Side-chain substitutions in a minibinder against a Fusarium chromo domain-containing protein

The target was a chromo domain-containing protein from Fusarium, possibly a single domain of it: MPQKETYSIPPSSSLSDEDADDEDFPFEDARETRIDRHNIHRKTSEVTFWMRYKFAAKGAWFFGWFEEGDVQDRRPELVLDYWTKLGGRCEVTKLKTFRVLRILSEDASKYRIQWIGYDTEKDATMEPKKKINDICPGAVLEWESRDEE

The starting binder had 72 residues: GFTEAELEQFMNMLQNASPDANEYVRKYRSGEMTEEQIKELMEKYPDQVELQEEYAEEDREEEEEEERRRRR

Co-folded model of the target and the binder:
Amino acid sequence: MPQKETYSIPPSSSLSDEDADDEDFPFEDARETRIDRHNIHRKTSEVTFWMRYKFAAKGAWFFGWFEEGDVQDRRPELVLDYWTKLGGRCEVTKLKTFRVLRILSEDASKYRIQWIGYDTEKDATMEPKKKINDICPGAVLEWESRDEE
Amino acid sequence: GFTEAELEQFMNMLQNASPDANEYVRKYRSGEMTEEQIKELMEKYPDQVELQEEYAEEDREEEEEEERRRRR
């Protein structure tokens, strides 16, 4: 399976990139954005989208590969509609390992999890905190820091 | 054959495809590429040429559909 995300975004260095985040999601300011196709990296259960976006009705399209979670964070309706049109994410991708998008809430022993590629209200699940700390510590860090300004 | 607009869109498609492609896109946008260099570039990225041809056809079909709607 090709690792397309390394080609759709210039080789991001682990060097300082304070300005890279401002340029990472140019479709946010676009007049129109579409998801045309996807690529599945089976070893990591990651999905990327080939997207096009334009800033004017008669303007040229721009293009890029973007990670499903990053697209969902900014334009959740596009991701959900894309999978719905194709007949469902599970049926299309056959993925059996799910990736955490974010923590929505918690109780004493569990987190309520929104999964990448799935809806918040219909598809969220309660997962043991130990499990989430093991598979996605970044989501736990974001949850713990959610009230800071 | 690409029109100037189609060539610009092709270049947008190559942007971020690889470090080499980024350098070519930079040169194109600064006016530093000859027609021969553009043809050589298109030979290096035939999948993207094909994709641009598909998008150009879609654009023509969408414009025809919109014109039919306006005439109603």

The site centred on target strands bearing aromatic Trp50, Phe62 and Phe63 and charged Arg34, Asp36 and Arg52, beside a loop containing Ala60 and Trp61. The binder met it with helices 1 and 4. All structures and outcomes here were computed, and none was measured in an experiment. Each trial was built on and compared with the reference, the best design up to that point.

Trial 1 put proline in place of the binder's Glu23, asparagine in place of Arg29 and glutamate in place of Asp59. The first two, in helix 2, had no lasting target contact, while Asp59 in helix 4 grazed target Trp61. The variant was predicted to bind far worse and could not be placed reliably on the target. The contacts do not explain this, though proline may have disrupted its helix.

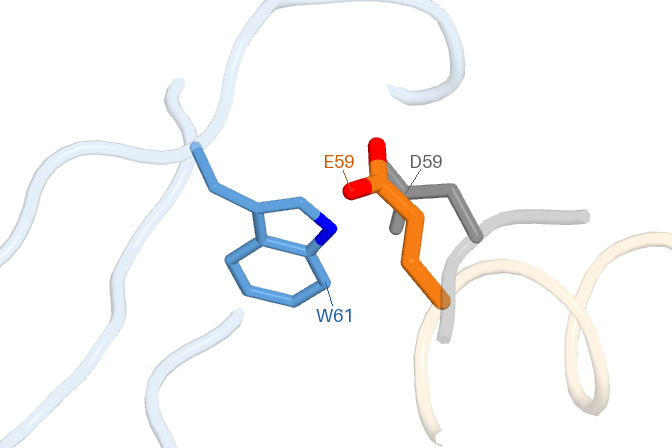
Glutamate in place of Asp59 near target Trp61, with the old side chain gray, the new one orange and the target blue. Each close-up shows one of several predicted models, with close polar atoms joined by dashes; the text counts only contacts that most of the models share.

Trial 2 put tryptophan in place of Asn12 in helix 1, which hydrogen-bonded to the target's Trp61 backbone and lay against its Phe62 and Phe63. The modelled interaction got weaker. Tryptophan kept both phenylalanine contacts, and the binder shifted and gained others, but neither position 12 nor binder Gln9 still bonded to Trp61. Those hydrogen bonds were probably worth more than the added surface.

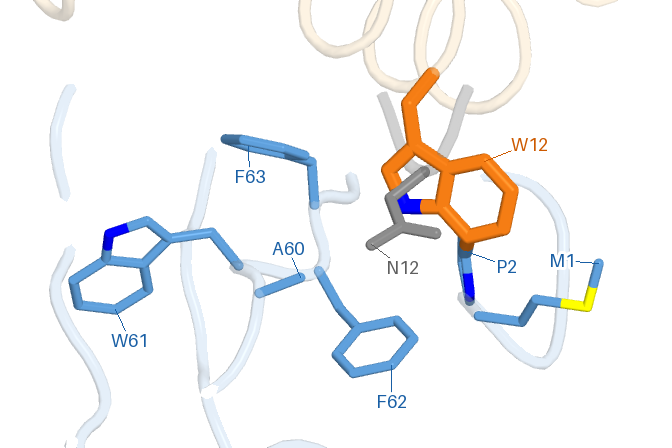
Tryptophan in place of Asn12, with target Trp61, Phe62 and Phe63.

Trial 3 put arginine in place of Met13, a helix 1 residue resting on target Phe63. This was predicted to destabilize the complex greatly, and no dependable binding arrangement emerged. Burying a charge at this nonpolar contact was probably costly.

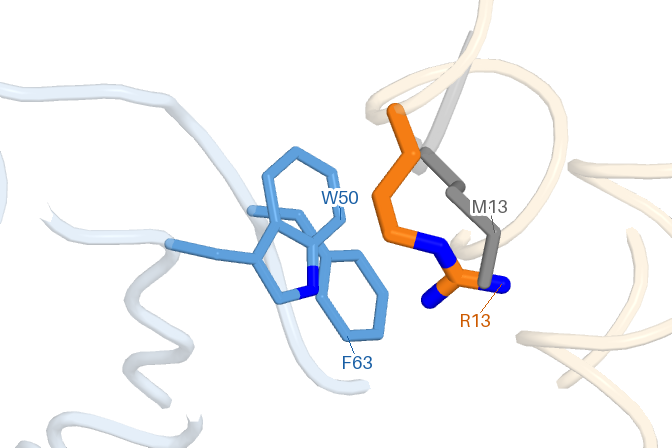
Arginine in place of Met13, overlaid on the reference pose with target Trp50 and Phe63.

Trial 4 combined leucine in place of Asn12 with valine in place of Met13, both neighbours of target Phe63. Predicted binding was far worse, with the binder's position uncertain. Leucine cannot make asparagine's side-chain hydrogen bond and valine has less reach than methionine, so either could have contributed.

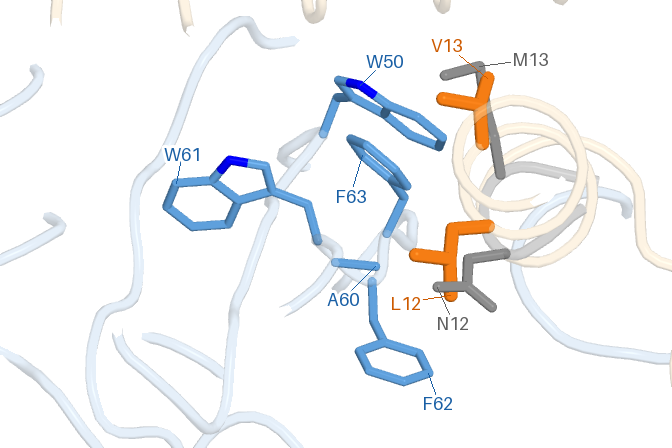
Leucine and valine in place of Asn12 and Met13, overlaid near target Trp61, Phe62 and Phe63.

Trial 5 put tyrosine in place of Gln9, leucine in place of Asn12 and serine in place of Asn22. The two helix 1 amides bonded to the target's Trp61 backbone, whereas Asn22 in helix 2 had no regular partner. The modelled interaction became much weaker and lost its defined geometry. Removing both bonding amides was a likely cause.

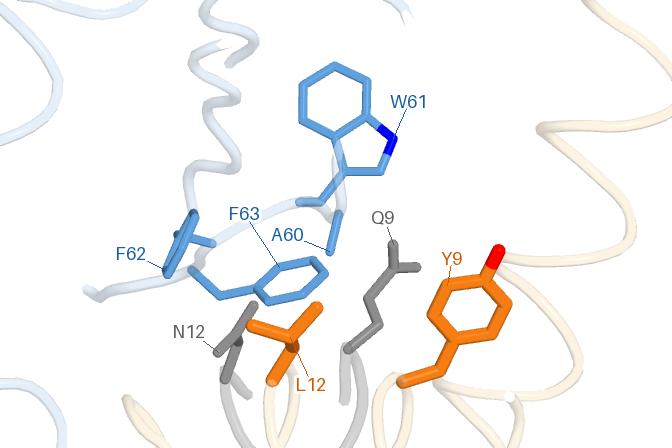
Tyrosine and leucine in place of Gln9 and Asn12, overlaid near target Trp61 and Phe63.

Trial 6 put isoleucine in place of Gln9, which touched target Trp61 and Phe63, and leucine in place of Glu54, which brushed target Arg37 from helix 4. The pair was predicted to destabilize the complex severely, leaving no clear pose. Isoleucine's inability to replace the hydrogen bond may have mattered, but its effect was not isolated.

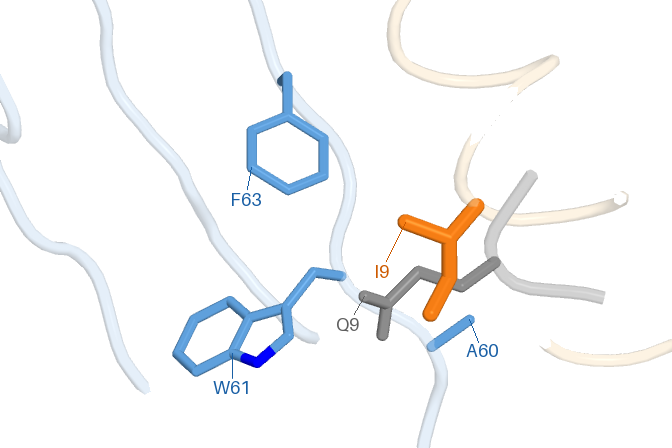
Isoleucine in place of Gln9, with target Ala60, Trp61 and Phe63.

Trial 7 put alanine in place of Asn16 in helix 1, glutamate in place of Asp20 in helix 2 and leucine in place of Met33 in a loop. None had touched the target consistently. The variant was predicted to bind better and became the reference. Ala16 settled against target Trp50 and Phe63, while the other two remained uninvolved. The binder shifted, bringing its Glu8 to target Ala60 and its Ala17 to target Trp50. A small nonpolar side chain plausibly let helix 1 approach the rings, although the three substitutions were not separated.

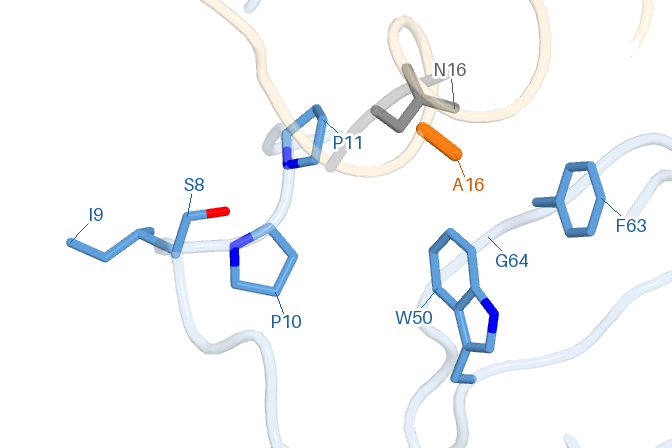
Alanine in place of Asn16, with target Trp50, Phe63 and Gly64.

Trial 8 put arginine in place of Pro19, outside the interface in helix 2, and valine in place of Tyr55 in helix 4. The tyrosine hydrogen-bonded to target Asp36 and Trp50 and lay against target Asp36, Arg52 and Phe63. The modelled interaction got far weaker, with no trustworthy placement. Valine lacks both ring and hydroxyl, which could explain the loss.

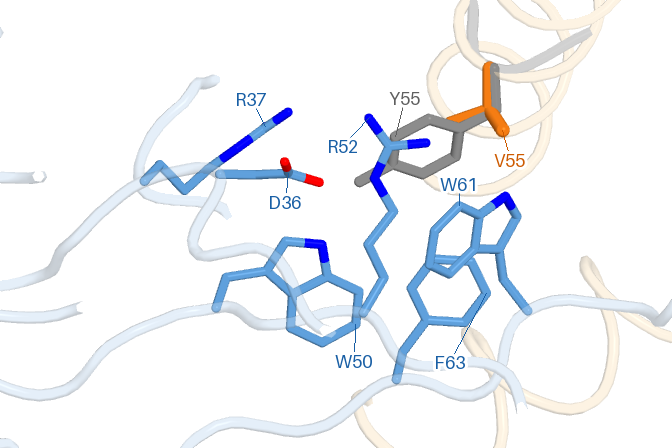
Valine in place of Tyr55, overlaid near target Asp36, Trp50 and Arg52.

Trial 9 put tryptophan in place of Asp47, glutamate in place of Tyr55 and tyrosine in place of Glu58, all in helix 4. Asp47 had no stable contact, Tyr55 held its hydrogen bonds, and Glu58 formed salt bridges with target Arg34 and Arg52. The design was expected to bind far worse, and its pose was unresolved. It may have suffered from losing the salt bridges and bringing an acid near target Asp36.

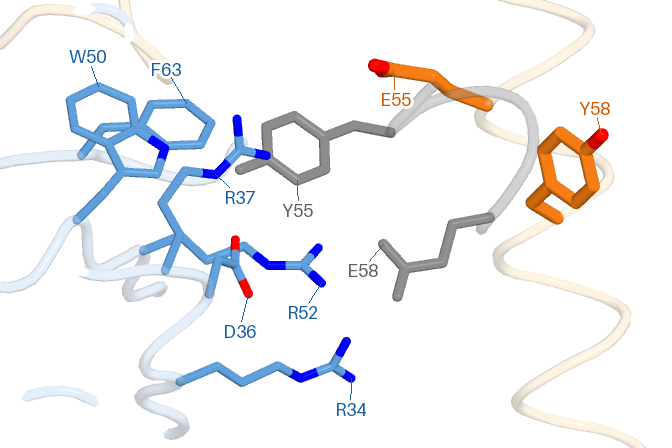
Glutamate and tyrosine in place of Tyr55 and Glu58, overlaid near target Arg34, Asp36 and Arg52.

Trial 10 put lysine in place of Ala16 and tyrosine in place of Leu51, which met target Trp50 from helices 1 and 4 respectively. Together they were predicted to destabilize the complex greatly. No reliable arrangement was found, perhaps because the larger, more polar side chains crowded that ring.

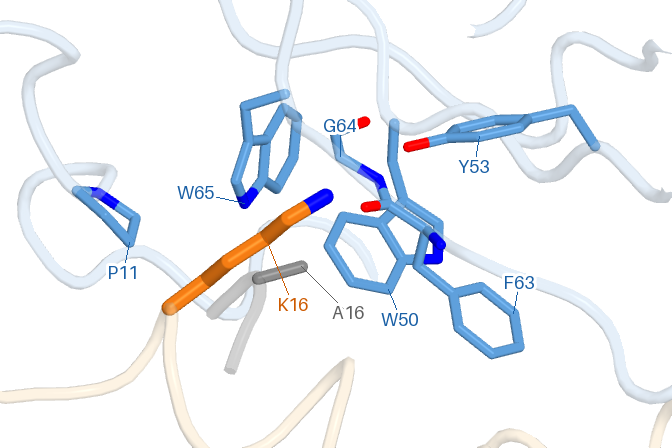
Lysine in place of Ala16, overlaid near target Trp50 and Phe63.

Trial 11 put isoleucine in place of Asp47, serine in place of Gln48 and tryptophan in place of Asp59. Of these helix 4 residues, only Asp59 reached the target, skimming Trp61. Predicted binding was much worse and the pose uncertain, a result these sparse contacts do not explain.

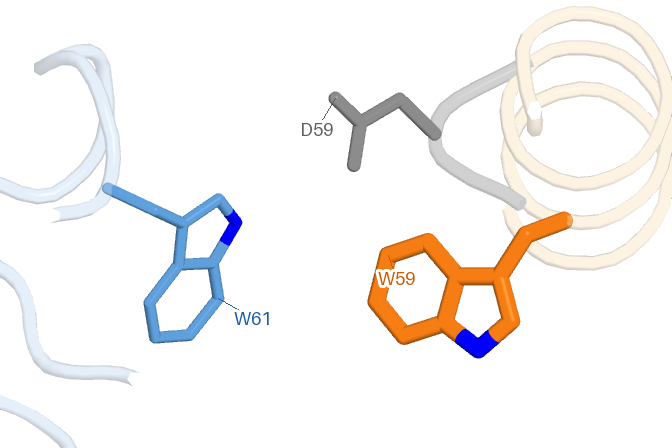
Tryptophan in place of Asp59, overlaid near target Trp61.

Trial 12 put asparagine in place of Glu8, methionine in place of Gln48 and lysine in place of Tyr55. Glu8 touched target Ala60, Gln48 had no regular partner, and Tyr55 bonded to target Asp36 and Trp50. The modelled interaction weakened sharply, without a settled pose. Lysine probably could not reproduce the tyrosine's contacts and may have repelled target Arg52.

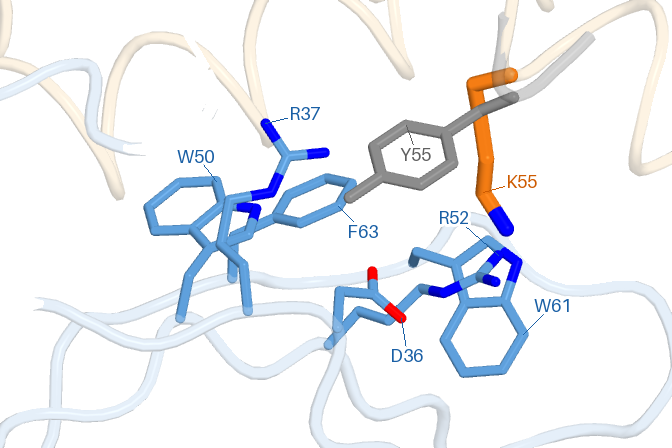
Lysine in place of Tyr55, overlaid near target Asp36, Trp50 and Arg52.

Trial 13 put isoleucine in place of Met13, which by then touched both Trp50 and Phe63 of the target. The substitution was predicted to stabilize the complex and was carried forward. Isoleucine kept both contacts, while binder Glu58 lost its salt bridge to target Arg34. The contacts alone do not explain the gain, but a less flexible nonpolar side chain may give up less freedom on binding.

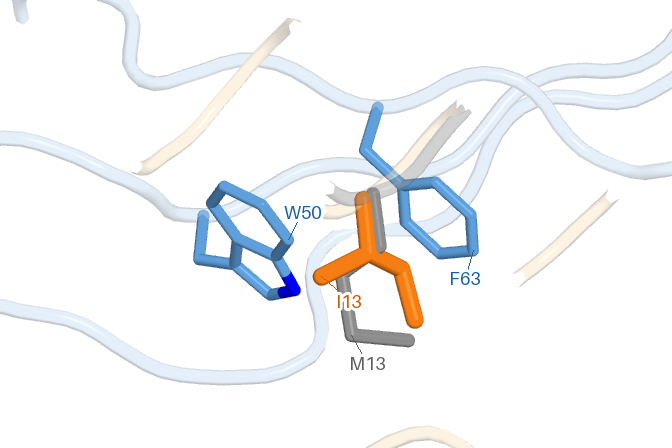
Isoleucine in place of Met13, with target Trp50 and Phe63 and the old binder superimposed.

Trial 14 put tryptophan in place of Tyr55, the partner of target Asp36 and Trp50, and aspartate in place of Glu62 in helix 4, then only grazing target Arg34. The variant was predicted to bind far worse and had no well-defined pose. An aromatic ring alone may not suffice at position 55, since tryptophan is bulkier and lacks the hydroxyl.

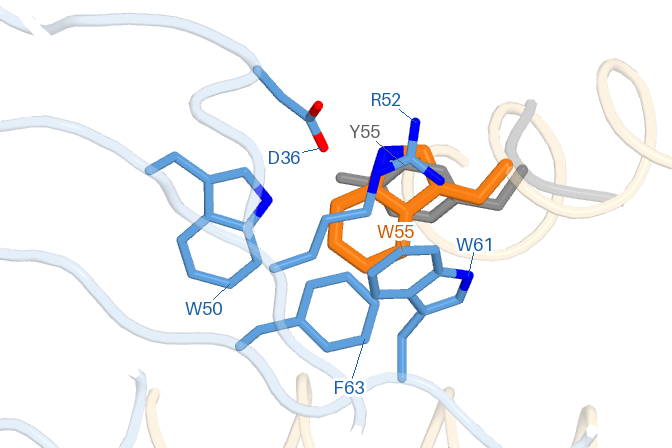
Tryptophan in place of Tyr55, overlaid near target Asp36, Trp50 and Arg52.

Trial 15 put tyrosine in place of Ile13, leucine in place of Ala17 and aspartate in place of Glu58. The first two touched target Trp50, and Glu58 paired with target Arg52. The modelled interaction got much weaker, and the placement became unreliable. Crowding along helix 1 and a shortened acid were both plausible causes.

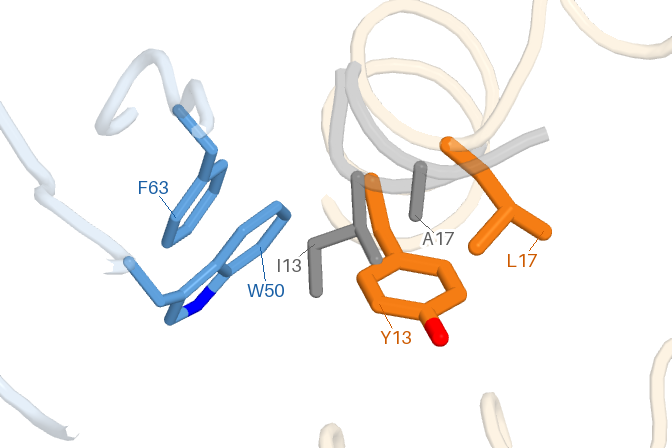
Tyrosine and leucine in place of Ile13 and Ala17, overlaid near target Trp50 and Phe63.

Trial 16 put valine in place of Ala5, which had no lasting contact, and serine in place of Ala17, which touched target Trp50. This helix 1 pair was predicted to bind better and joined the reference. Val5 reached target Ala60, and Ser17 stayed against Trp50. The pose shifted, separating binder Ile13 from Trp50 and breaking a salt bridge from binder Glu54 to target Arg37. The added nonpolar contact may have helped, but neither substitution was tried alone.

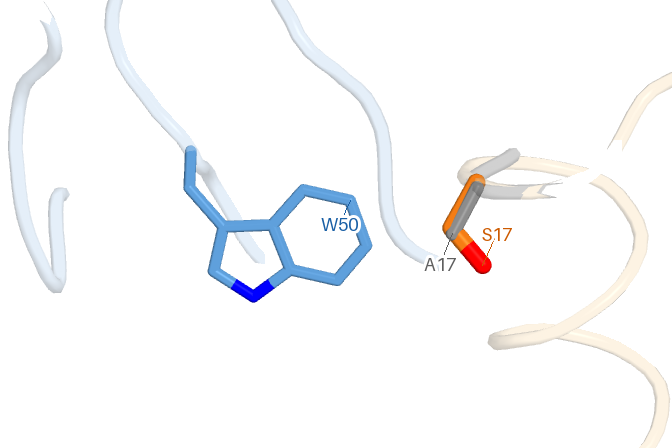
Serine in place of Ala17, with target Trp50 and the old binder superimposed.

Trial 17 put serine in place of Tyr55, still bonded to target Asp36 and Trp50. This alone was predicted to destabilize the complex greatly, leaving its geometry undetermined. Serine has a hydroxyl but was probably too short to reach those partners or fill the ring's space.

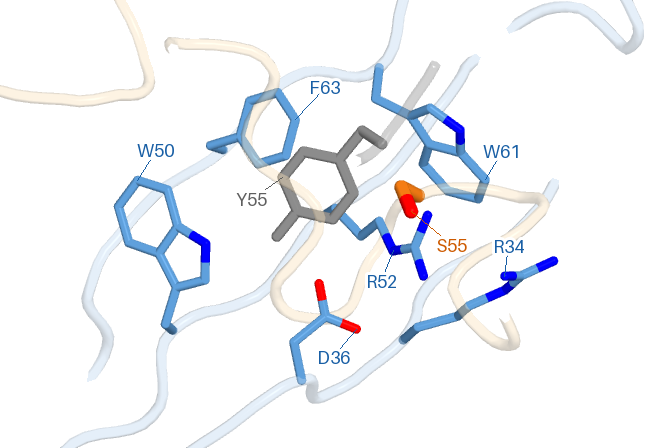
Serine in place of Tyr55, overlaid near target Asp36, Trp50 and Arg52.

Trial 18 put glycine in place of Glu8, phenylalanine in place of Leu51 and aspartate in place of Glu58, which contacted target Ala60, Trp50 and Arg52 respectively. Predicted binding was far worse, and no convincing pose appeared. Glycine may have loosened helix 1, phenylalanine may have crowded Trp50, or aspartate may have fallen short of Arg52.

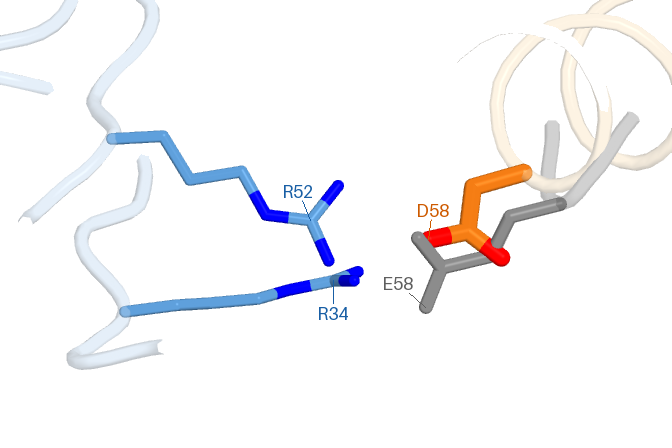
Aspartate in place of Glu58, overlaid near target Arg34 and Arg52.

Trial 19 put leucine in place of Tyr55, which contacted target Asp36, Trp50, Arg52 and Phe63. The modelled interaction got weaker, so the reference stood. Leucine kept only the Phe63 contact, while binder Gln9 gained one with target Ala60. Its nonpolar bulk probably replaced part of the ring, making it less damaging than serine, but it supplied neither hydrogen bond.

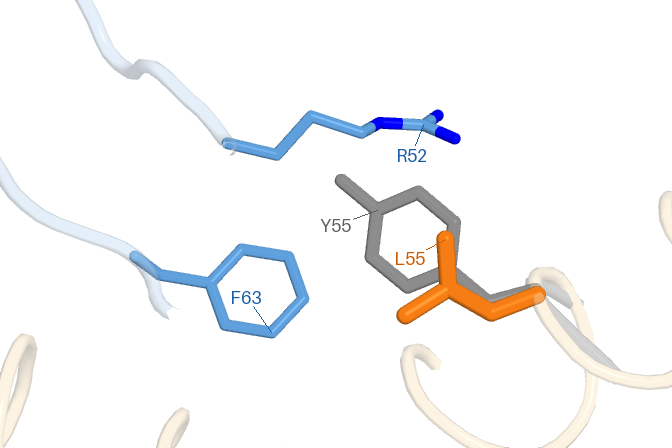
Leucine in place of Tyr55, with target Arg52 and Phe63 and the old binder superimposed.

The best design came from trial 16 and was predicted to bind far better than the start. It carried Val5, Ile13, Ala16, Ser17, Glu20 and Leu33: GFTEVELEQFMNILQASSPEANEYVRKYRSGELTEEQIKELMEKYPDQVELQEEYAEEDREEEEEEERRRRR

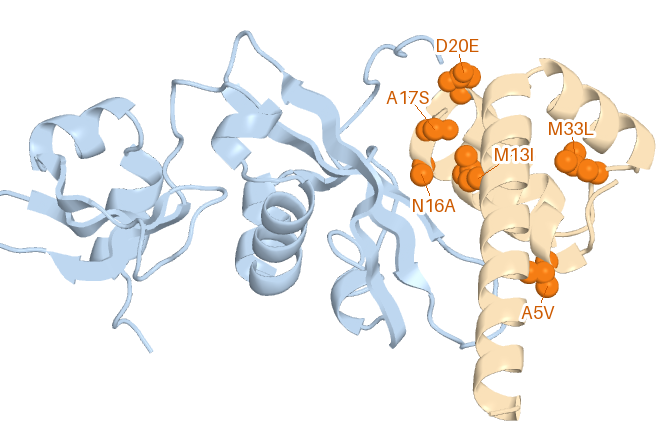
The final complex, with the target pale blue, the binder pale orange and the substituted side chains as orange spheres.

On binder helix 1, the predictions favored amides at positions 9 and 12 to hydrogen-bond with the target's Trp61 backbone, and isoleucine at 13 against target Phe63. They also favored small residues at 16 and 17 beside target Trp50, and valine at 5 joining Glu8 against target Ala60, although that evidence came from combined substitutions.

On binder helix 4, the clearest preference was tyrosine at 55, whose ring met target Arg52 and Phe63 and whose hydroxyl could bond to target Asp36 and Trp50. The best design also kept Leu51 against target Trp50, with Glu58 and Glu62 paired to target Arg52 and Arg34 respectively. The predictions argued against replacing Tyr55, giving up the hydrogen bonds to the target backbone, or pressing charged or bulky side chains into the target's Trp50 and Phe63 surface.